# Side-chain preferences of a minibinder against PqqD

The target is coenzyme PQQ synthesis protein D (PqqD) from Cyanobacteriota.

Target sequence: MSLTTTISTNTTVVATPEQVSSDLAGESVILNLKTGMYFGLNEVGASIWNLLQQPRSVKDICDQILDQYEVESDQCEQDVLRLLNELVESDLIEIKDVATA

Starting minibinder sequence: SKKEYKEKELKLFEKIAESIAELKSLYEKSEYDGKEIVIEEDDMIVKKIYDKENNLFIIEIYIKGEEEVHIFEIPKKKDGLIYEIKPYKEPINQ

Predicted complex (target, then binder):
Amino acid sequence: MSLTTTISTNTTVVATPEQVSSDLAGESVILNLKTGMYFGLNEVGASIWNLLQQPRSVKDICDQILDQYEVESDQCEQDVLRLLNELVESDLIEIKDVATA
Amino acid sequence: SKKEYKEKELKLFEKIAESIAELKSLYEKSEYDGKEIVIEEDDMIVKKIYDKENNLFIIEIYIKGEEEVHIFEIPKKKDGLIYEIKPYKEPINQ
Repeated sequence: MSLTTTISTNTTVVATPEQVSSDLAGESVILNLKTGMYFGLNEVGASIWNLLQQPRSVKDICDQILDQYEVESDQCEQDVLRLLNELVESDLIEIKDVATA
Repeated sequence: SKKEYKEKELKLFEKIAESIAELKSLYEKSEYDGKEIVIEEDDMIVKKIYDKENNLFIIEIYIKGEEEVHIFEIPKKKDGLIYEIKPYKEPINQ
């Protein structure tokens, strides 16, 4: 049995304090201090991760990424949501607006 | 900022982050010749290896006085914005 958390554009997320990360050459590496797992982020992923060092709505993240990169808004939203779901699955971000969490 | 994580584990993290950045730079510039790269710094030996059959970069970190090597596998092909690096250890002299 698994529970699935849905992230929408109105959801607010923030990086867990239980990690350490390093930003080198525009990419990031993250160590989850609870699990001992390492993760790498490409340049766009690192930009998103840097925004998550403070609570951010998904909409705010998308708006800032659209301002930085030439990408269609629908594609940007899909990529951001996909990454955020992966970060939840990796126990690297916390969801602040989940009513039943 | 960081909780009371051991200094050794944070130094390992630093070496992994540096190694990934170096491999990315070499690969993007077409400067990686496929040969093992060996760097000795402080009490650590860092080896960077390309595993062609599995399409992985392997980072091995040997720490003076330890009987196991720390191994990190980094996929060369990455689908999406994030990839997982699962660390493990193996006895030296396998």

All structures and outcomes here are computed rather than measured, with effects on binding inferred from modelled complexes.

## The binder's first helix and the strands beside it

The first candidate changes the binder from L to I at position 12 and F to I at position 72, and it is disfavored by the calculation. Position 12, in the first helix, only grazes target Y38 with either side chain. F72, in the fourth strand, rests against that tyrosine, whereas I72 has no steady contact. Losing the aromatic partner is a plausible cause, although the paired substitutions leave this open, and neither is kept.

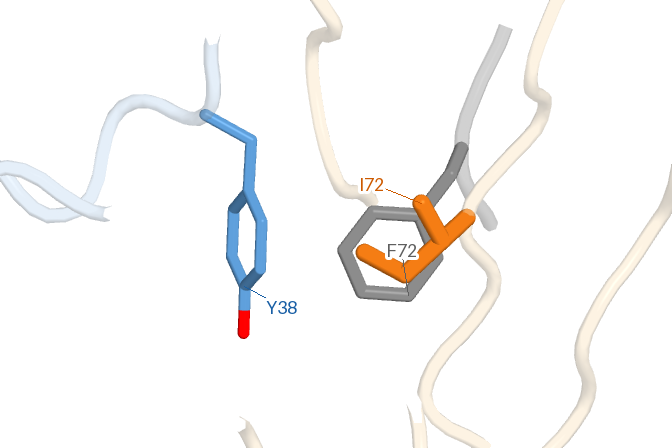
F to I at position 72 beside target Y38, with the old side chain in gray, the new one in orange and target residues in blue. Throughout, dashed lines are the polar contacts of just the one model drawn; the discussion ignores those that don't recur across predictions.

Substituting E to D at position 9 leaves the calculated outcome essentially unchanged. This helix residue only brushes target Y38, so the shorter aspartate gives up little in withdrawing from it. The starting sequence remains the best design so far.

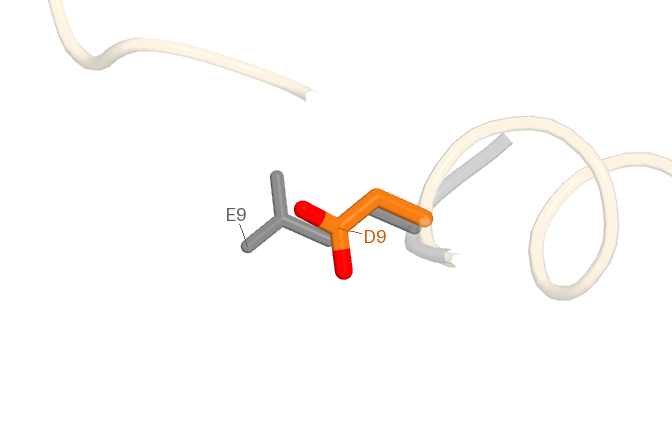
E to D at position 9, with no target residue near enough to be drawn.

A candidate combining F to Y at position 13 with Y to L at position 83 is strongly disfavored, and no reliable binding pose emerges. Binder F13 normally lies on a largely nonpolar patch formed by target V20, S21, S22, V29, I30, L31 and Y38. Binder Y83, in the fifth strand, covers target G40 and pairs with it through backbone hydrogen bonding. An added hydroxyl could be costly at the first site and a lost ring at the second, but the effects cannot be separated. Both substitutions are dropped.

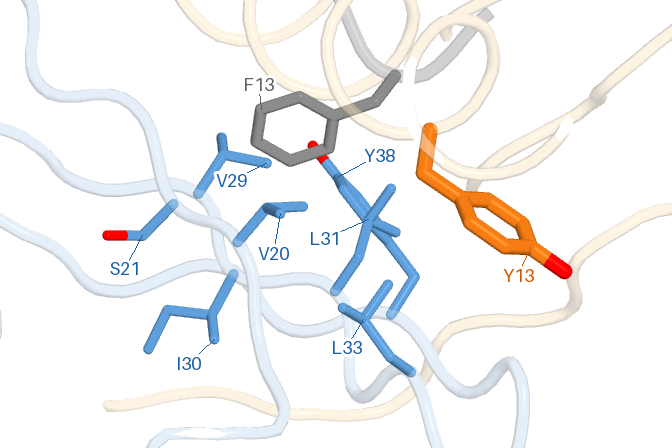
F to Y at position 13, with target V20, S21, V29, I30, L31, L33 and Y38.

L to S at position 81, made together with I to H at position 85, is also strongly disfavored by the calculation. These loop residues flank the binder's fifth strand. L81 bonds to the backbone of target N42 and nestles against N42, V44, G45 and L83, while serine barely reaches the surface and loses the bond. H85 preserves the backbone pairing with target Y38 but lacks the isoleucine's packing on Y38 and F39. The strand's backbone pairing therefore seems to need nonpolar support, and the original residues stay.

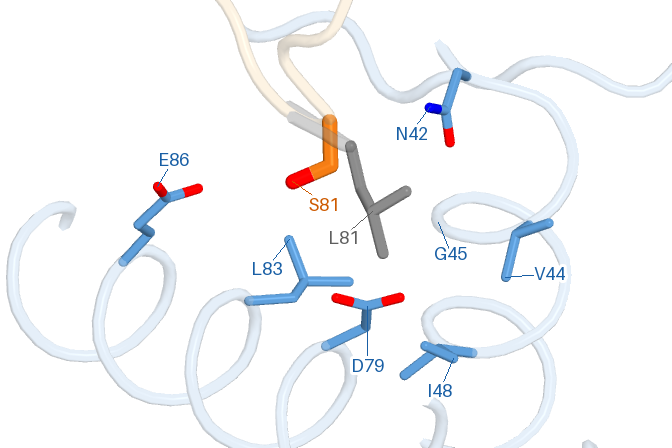
L to S at position 81, with target N42, V44, G45, D79 and L83 among the residues drawn.

The next candidate carries F to L at position 72 and Y to S at position 83, and the calculation disfavors it by a wide margin. L72 still meets target Y38. S83 keeps the backbone bond to target G40 but no longer covers it, and binder A21 and K24 lose their packing on target L24 and E27. Glycine leaves an exposed surface that suits a flat ring, so removing the tyrosine may be the larger loss, though it is not tested alone. The pair is discarded.

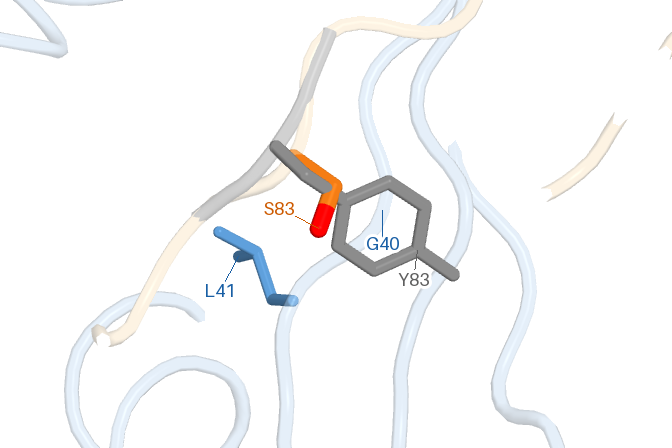
Y to S at position 83, next to target G40 and L41.

## The loop at target N42 and the face of the helix

With G to Y at position 80, the candidate is neither favored nor disfavored. The binder's loop, which only skims target N42 at this position, now forms a backbone hydrogen bond to it, and binder K78 gains a salt bridge with target E27. A large side chain evidently fits, but the new contacts bring no net advantage and it is not adopted.

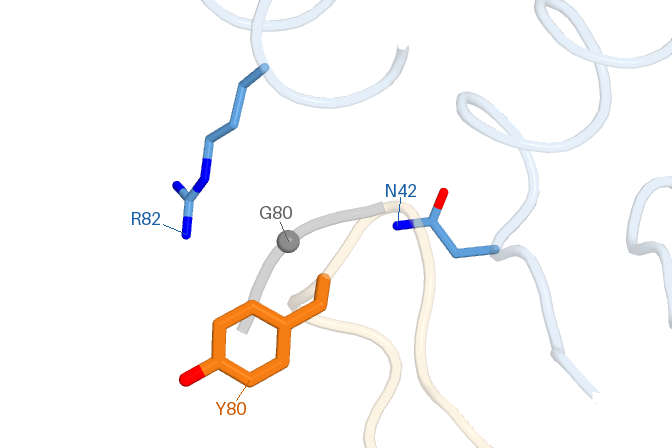
G to Y at position 80, near target N42 and R82.

L to H at position 81 and I to W at position 85 are together disfavored by the calculation. H81 retains the backbone pairing with target N42 and adds a hydrogen bond to it, but loses contact with G45. W85 spreads beyond target Y38 and F39 onto V29 and G40. This broader contact may not repay the cost of setting a polar ring against target V44 and L83, or the tryptophan may itself fit poorly. The best design so far is unchanged.

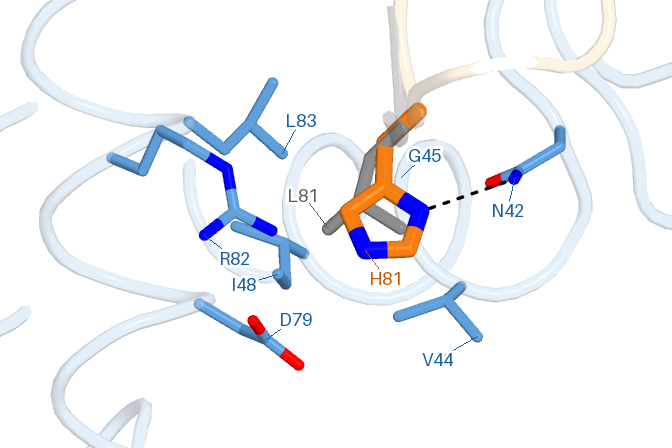
L to H at position 81, with target N42, V44, G45, D79 and L83 among the residues drawn.

Shortening E to D at position 18 makes no appreciable difference to the calculation. The helix glutamate makes only glancing contact with target L24, and the aspartate has no steady contact. The position appears peripheral, and E18 stays.

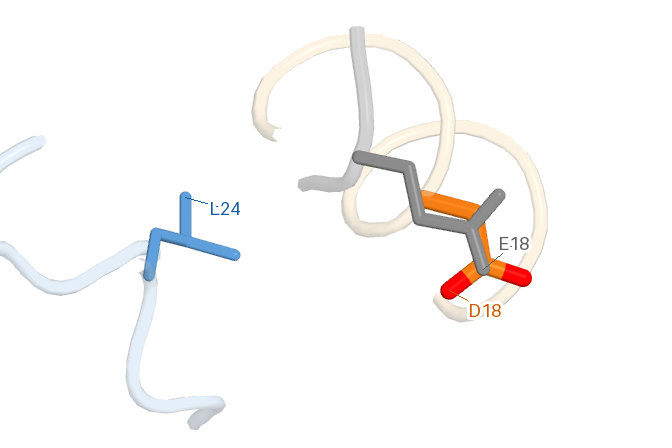
E to D at position 18, near target L24.

F to W at position 13, tested alone, is disfavored. Tryptophan still lies on target V20, S21, S22, L31 and Y38, but no longer packs against V29 and I30. The larger ring apparently cannot settle into the patch as phenylalanine does, so F13 is retained.

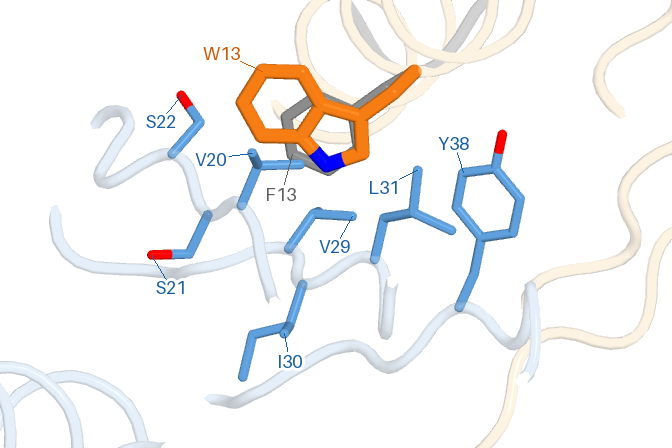
F to W at position 13, over target V20, S21, S22, V29, I30, L31 and Y38.

## The pocket at target L41 and the surroundings of Y38

The candidate with E to Q at position 9 and I to F at position 82 is favored by the calculation and becomes the best design so far. The uncharged Q9 comes to rest on target L31. In the binder's fifth strand, I82 occupies a pocket lined by target F39, L41, L83 and E86, and F82 keeps these contacts while extending to L87, S90 and L92. Fuller occupation of this mostly hydrophobic pocket is an attractive explanation, but the glutamine may share the credit. Both substitutions are carried forward.

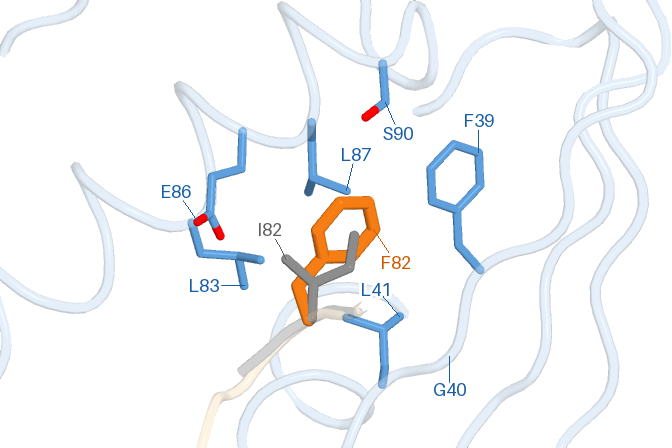
I to F at position 82, among target F39, G40, L41, L83, E86, L87 and S90.

On this background, F to A at position 72 is disfavored. Alanine cannot reach target Y38, and small gains in packing at binder I16, L81 and Y83 do not compensate. Because the substitution is made alone, it supports the earlier suggestion that the ring of F72 matters, and the phenylalanine is kept.

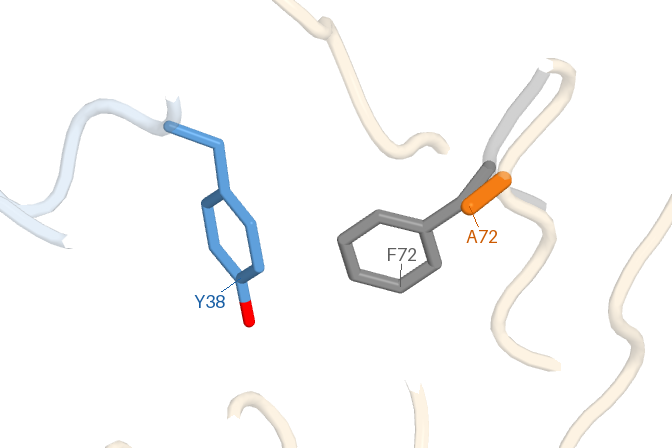
F to A at position 72, beside target Y38.

I to V at position 16 with I to V at position 37 gives a neutral result. In the helix, V16 touches target Y38, which I16 does not do steadily in the best design so far. Position 37, in the first strand, stays clear of the target with either residue. The smaller side chains are tolerated but not taken up.

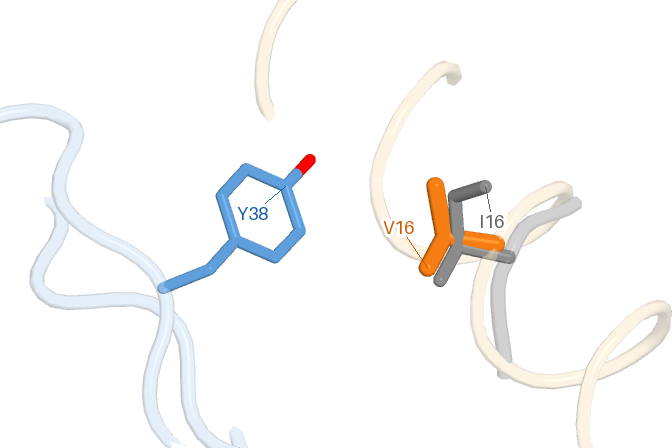
I to V at position 16, beside target Y38.

L to I at position 12, now on its own, is neither favored nor disfavored by the calculation, and the leucine stays. Both isomers only graze target Y38, although binder P87 loses its packing on that residue. This tolerance points to position 72 as the likelier source of the first candidate's decline.

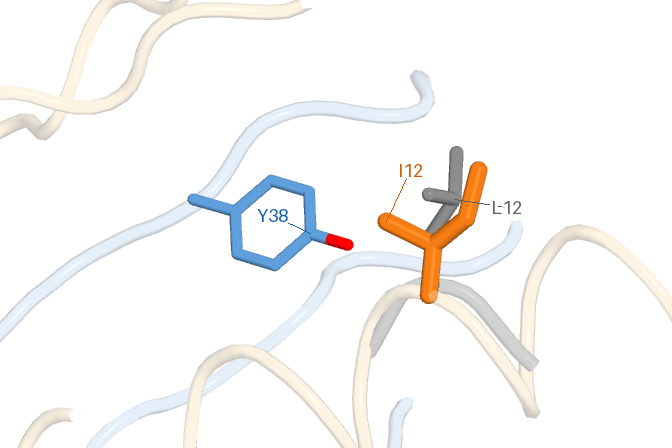
L to I at position 12, near target Y38.

L to Q at position 12 is disfavored and is set aside. Glutamine makes the same marginal contact with target Y38, so the contacts do not explain the result. Since isoleucine is tolerated, a nonpolar residue may help to hold the helix against the rest of the binder.

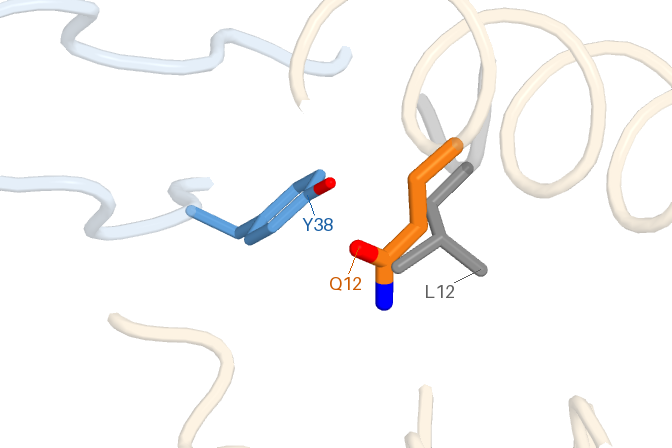
L to Q at position 12, near target Y38.

## The N42 loop and the neighboring hydrophobic sites

G to S at position 80 is favored by the calculation, and this candidate becomes the best design so far. The backbone hydrogen bond from position 80 to target N42, already present in the preceding best design, persists. The gains lie nearby: binder D79 bonds to N42 through its backbone, L81 packs on target G45, and Y83 on target L41. Serine may steady the loop in a suitable conformation. Simply replacing glycine may not suffice, since tyrosine is neutral here, albeit on the starting background.

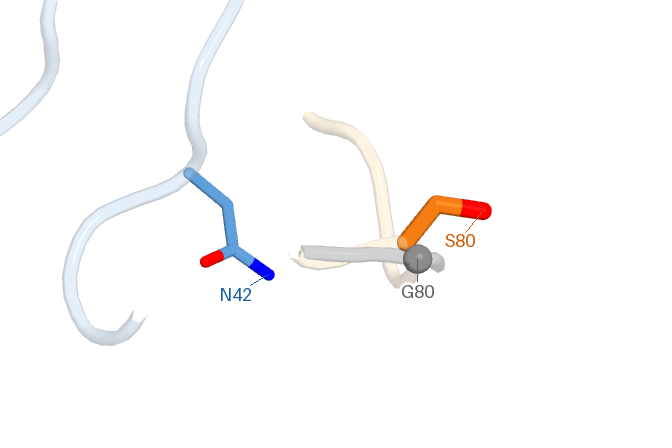
G to S at position 80, beside target N42.

Pairing L to G at position 81 with I to N at position 85 is heavily disfavored. G81 gives up the packing on target V44, G45, D79 and L83, and N85 gives up that on Y38 and F39. Both lose their backbone pairing with the target, and the bonds from binder D79 and S80 to N42 disappear too. As before, stripping the hydrophobic side chains from both ends seems to loosen the whole segment, and neither substitution is kept.

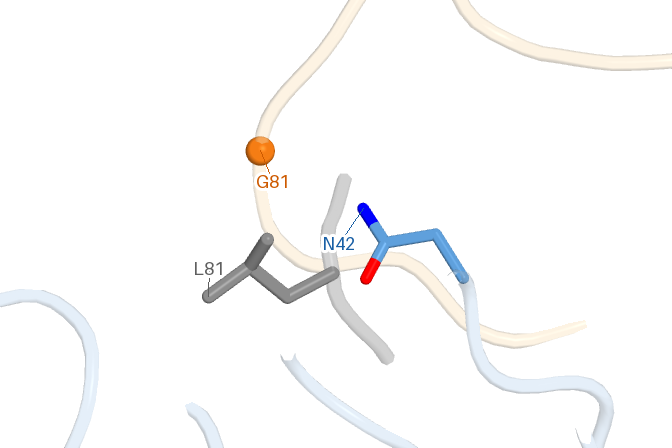
L to G at position 81 near target N42, with the old binder superimposed on the new pose.

A candidate with S to R at position 80 and F to I at position 82 is disfavored by the calculation. R80 keeps the backbone bond to target N42 and forms a salt bridge with target E86. However, I82 falls short of target L87, S90 and L92, and binder D79 loses its bond to N42. An exposed ion pair may be poor compensation for a less completely filled pocket, though either substitution could be responsible. S80 and F82 remain.

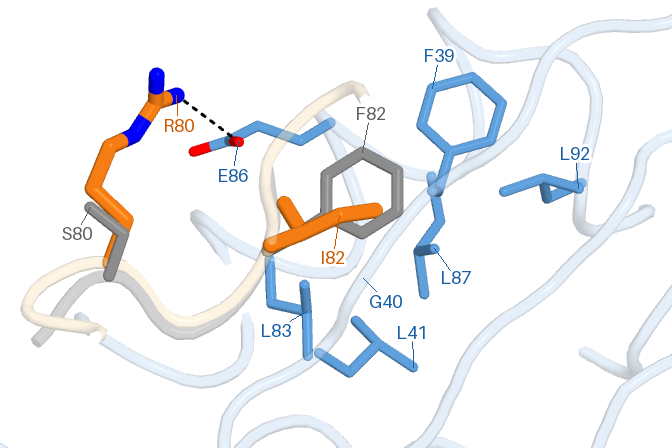
F to I at position 82 and S to R at position 80, with target F39, G40, L41, L83, E86, L87 and L92.

K to R at position 24, accompanied by F to L at position 82, is likewise disfavored and is not retained. In the helix, arginine preserves the lysine's salt bridge with target E27. L82 reaches target L87 but not S90 or L92, and the contacts of binder D79 with target N42 and binder Y83 with target L41 are lost. With the charge pairing intact, the smaller pocket residue is the more probable cause.

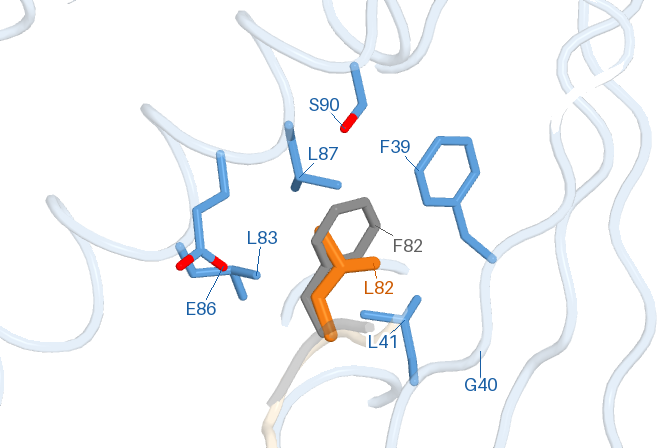
F to L at position 82, among target F39, G40, L41, L83, E86, L87 and S90.

When F to W at position 13 is repeated on the best design so far, the calculation again disfavors it. The ring once more loses target V29 and I30, and a new contact between binder L10 and target L33 does not make up for this. The same result on both backgrounds suggests a preference of the patch itself for phenylalanine.

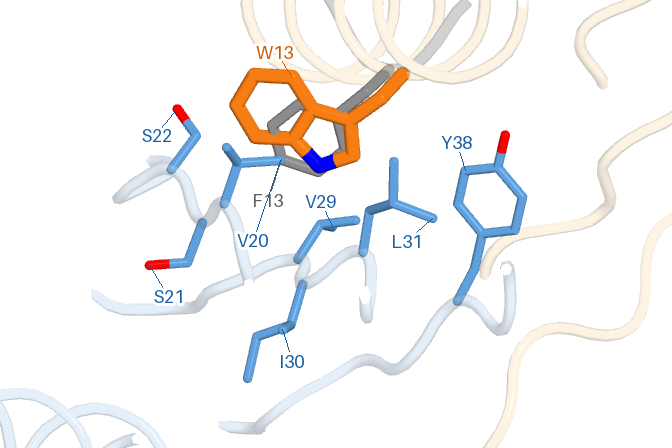
F to W at position 13, against target V20, S21, S22, V29, I30, L31 and Y38.

## The interface as a whole

The best design overall carries E to Q at position 9, G to S at position 80 and I to F at position 82. It is strongly favored over the starting design by the calculation, and its interface is predicted with confidence.

Final minibinder sequence: SKKEYKEKQLKLFEKIAESIAELKSLYEKSEYDGKEIVIEEDDMIVKKIYDKENNLFIIEIYIKGEEEVHIFEIPKKKDSLFYEIKPYKEPINQ

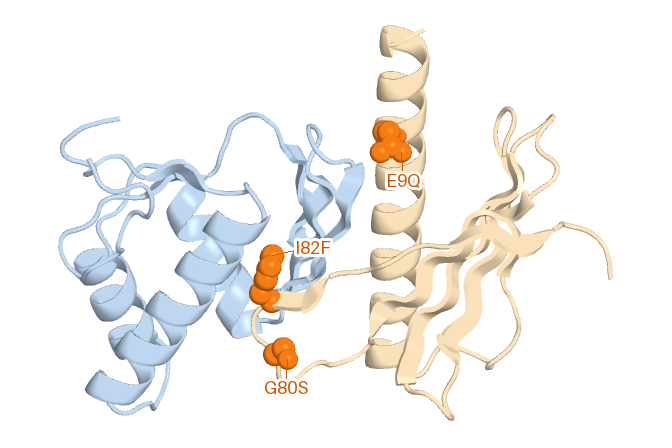
The whole final complex, with the target in pale blue, the binder in pale orange and the side chains that differ from the start as orange spheres.

The predictions favor a binder that pairs its backbone with target Y38, G40 and N42 and supports that pairing with hydrophobic side chains. In the preferred arrangement, binder L81 lies against target V44 and L83, Y83 covers target G40, and I85 rests on target Y38 and F39. Phenylalanine at position 82 reaches further into the pocket between target F39, L41 and L92 than isoleucine or leucine, although it is only ever varied alongside another substitution. Serine is favored at position 80, in the loop that bonds to target N42.

Beside this strand, the predictions favor phenylalanine at position 13 for the patch around target V29 and L31, phenylalanine at position 72 against target Y38, and a nonpolar residue at position 12. Binder K24 supplies a salt bridge to target E27, while positions 16, 18 and 37 tolerate conservative shortening, as does position 9, where glutamine is retained. The calculation argues against enlarging F13 to tryptophan, trimming F72 to alanine, and placing small or polar residues at both 81 and 85. Candidates that remove the ring at 82 or 83 also fare poorly, and added hydrogen bonds or salt bridges do not make up for lost hydrophobic packing in these models.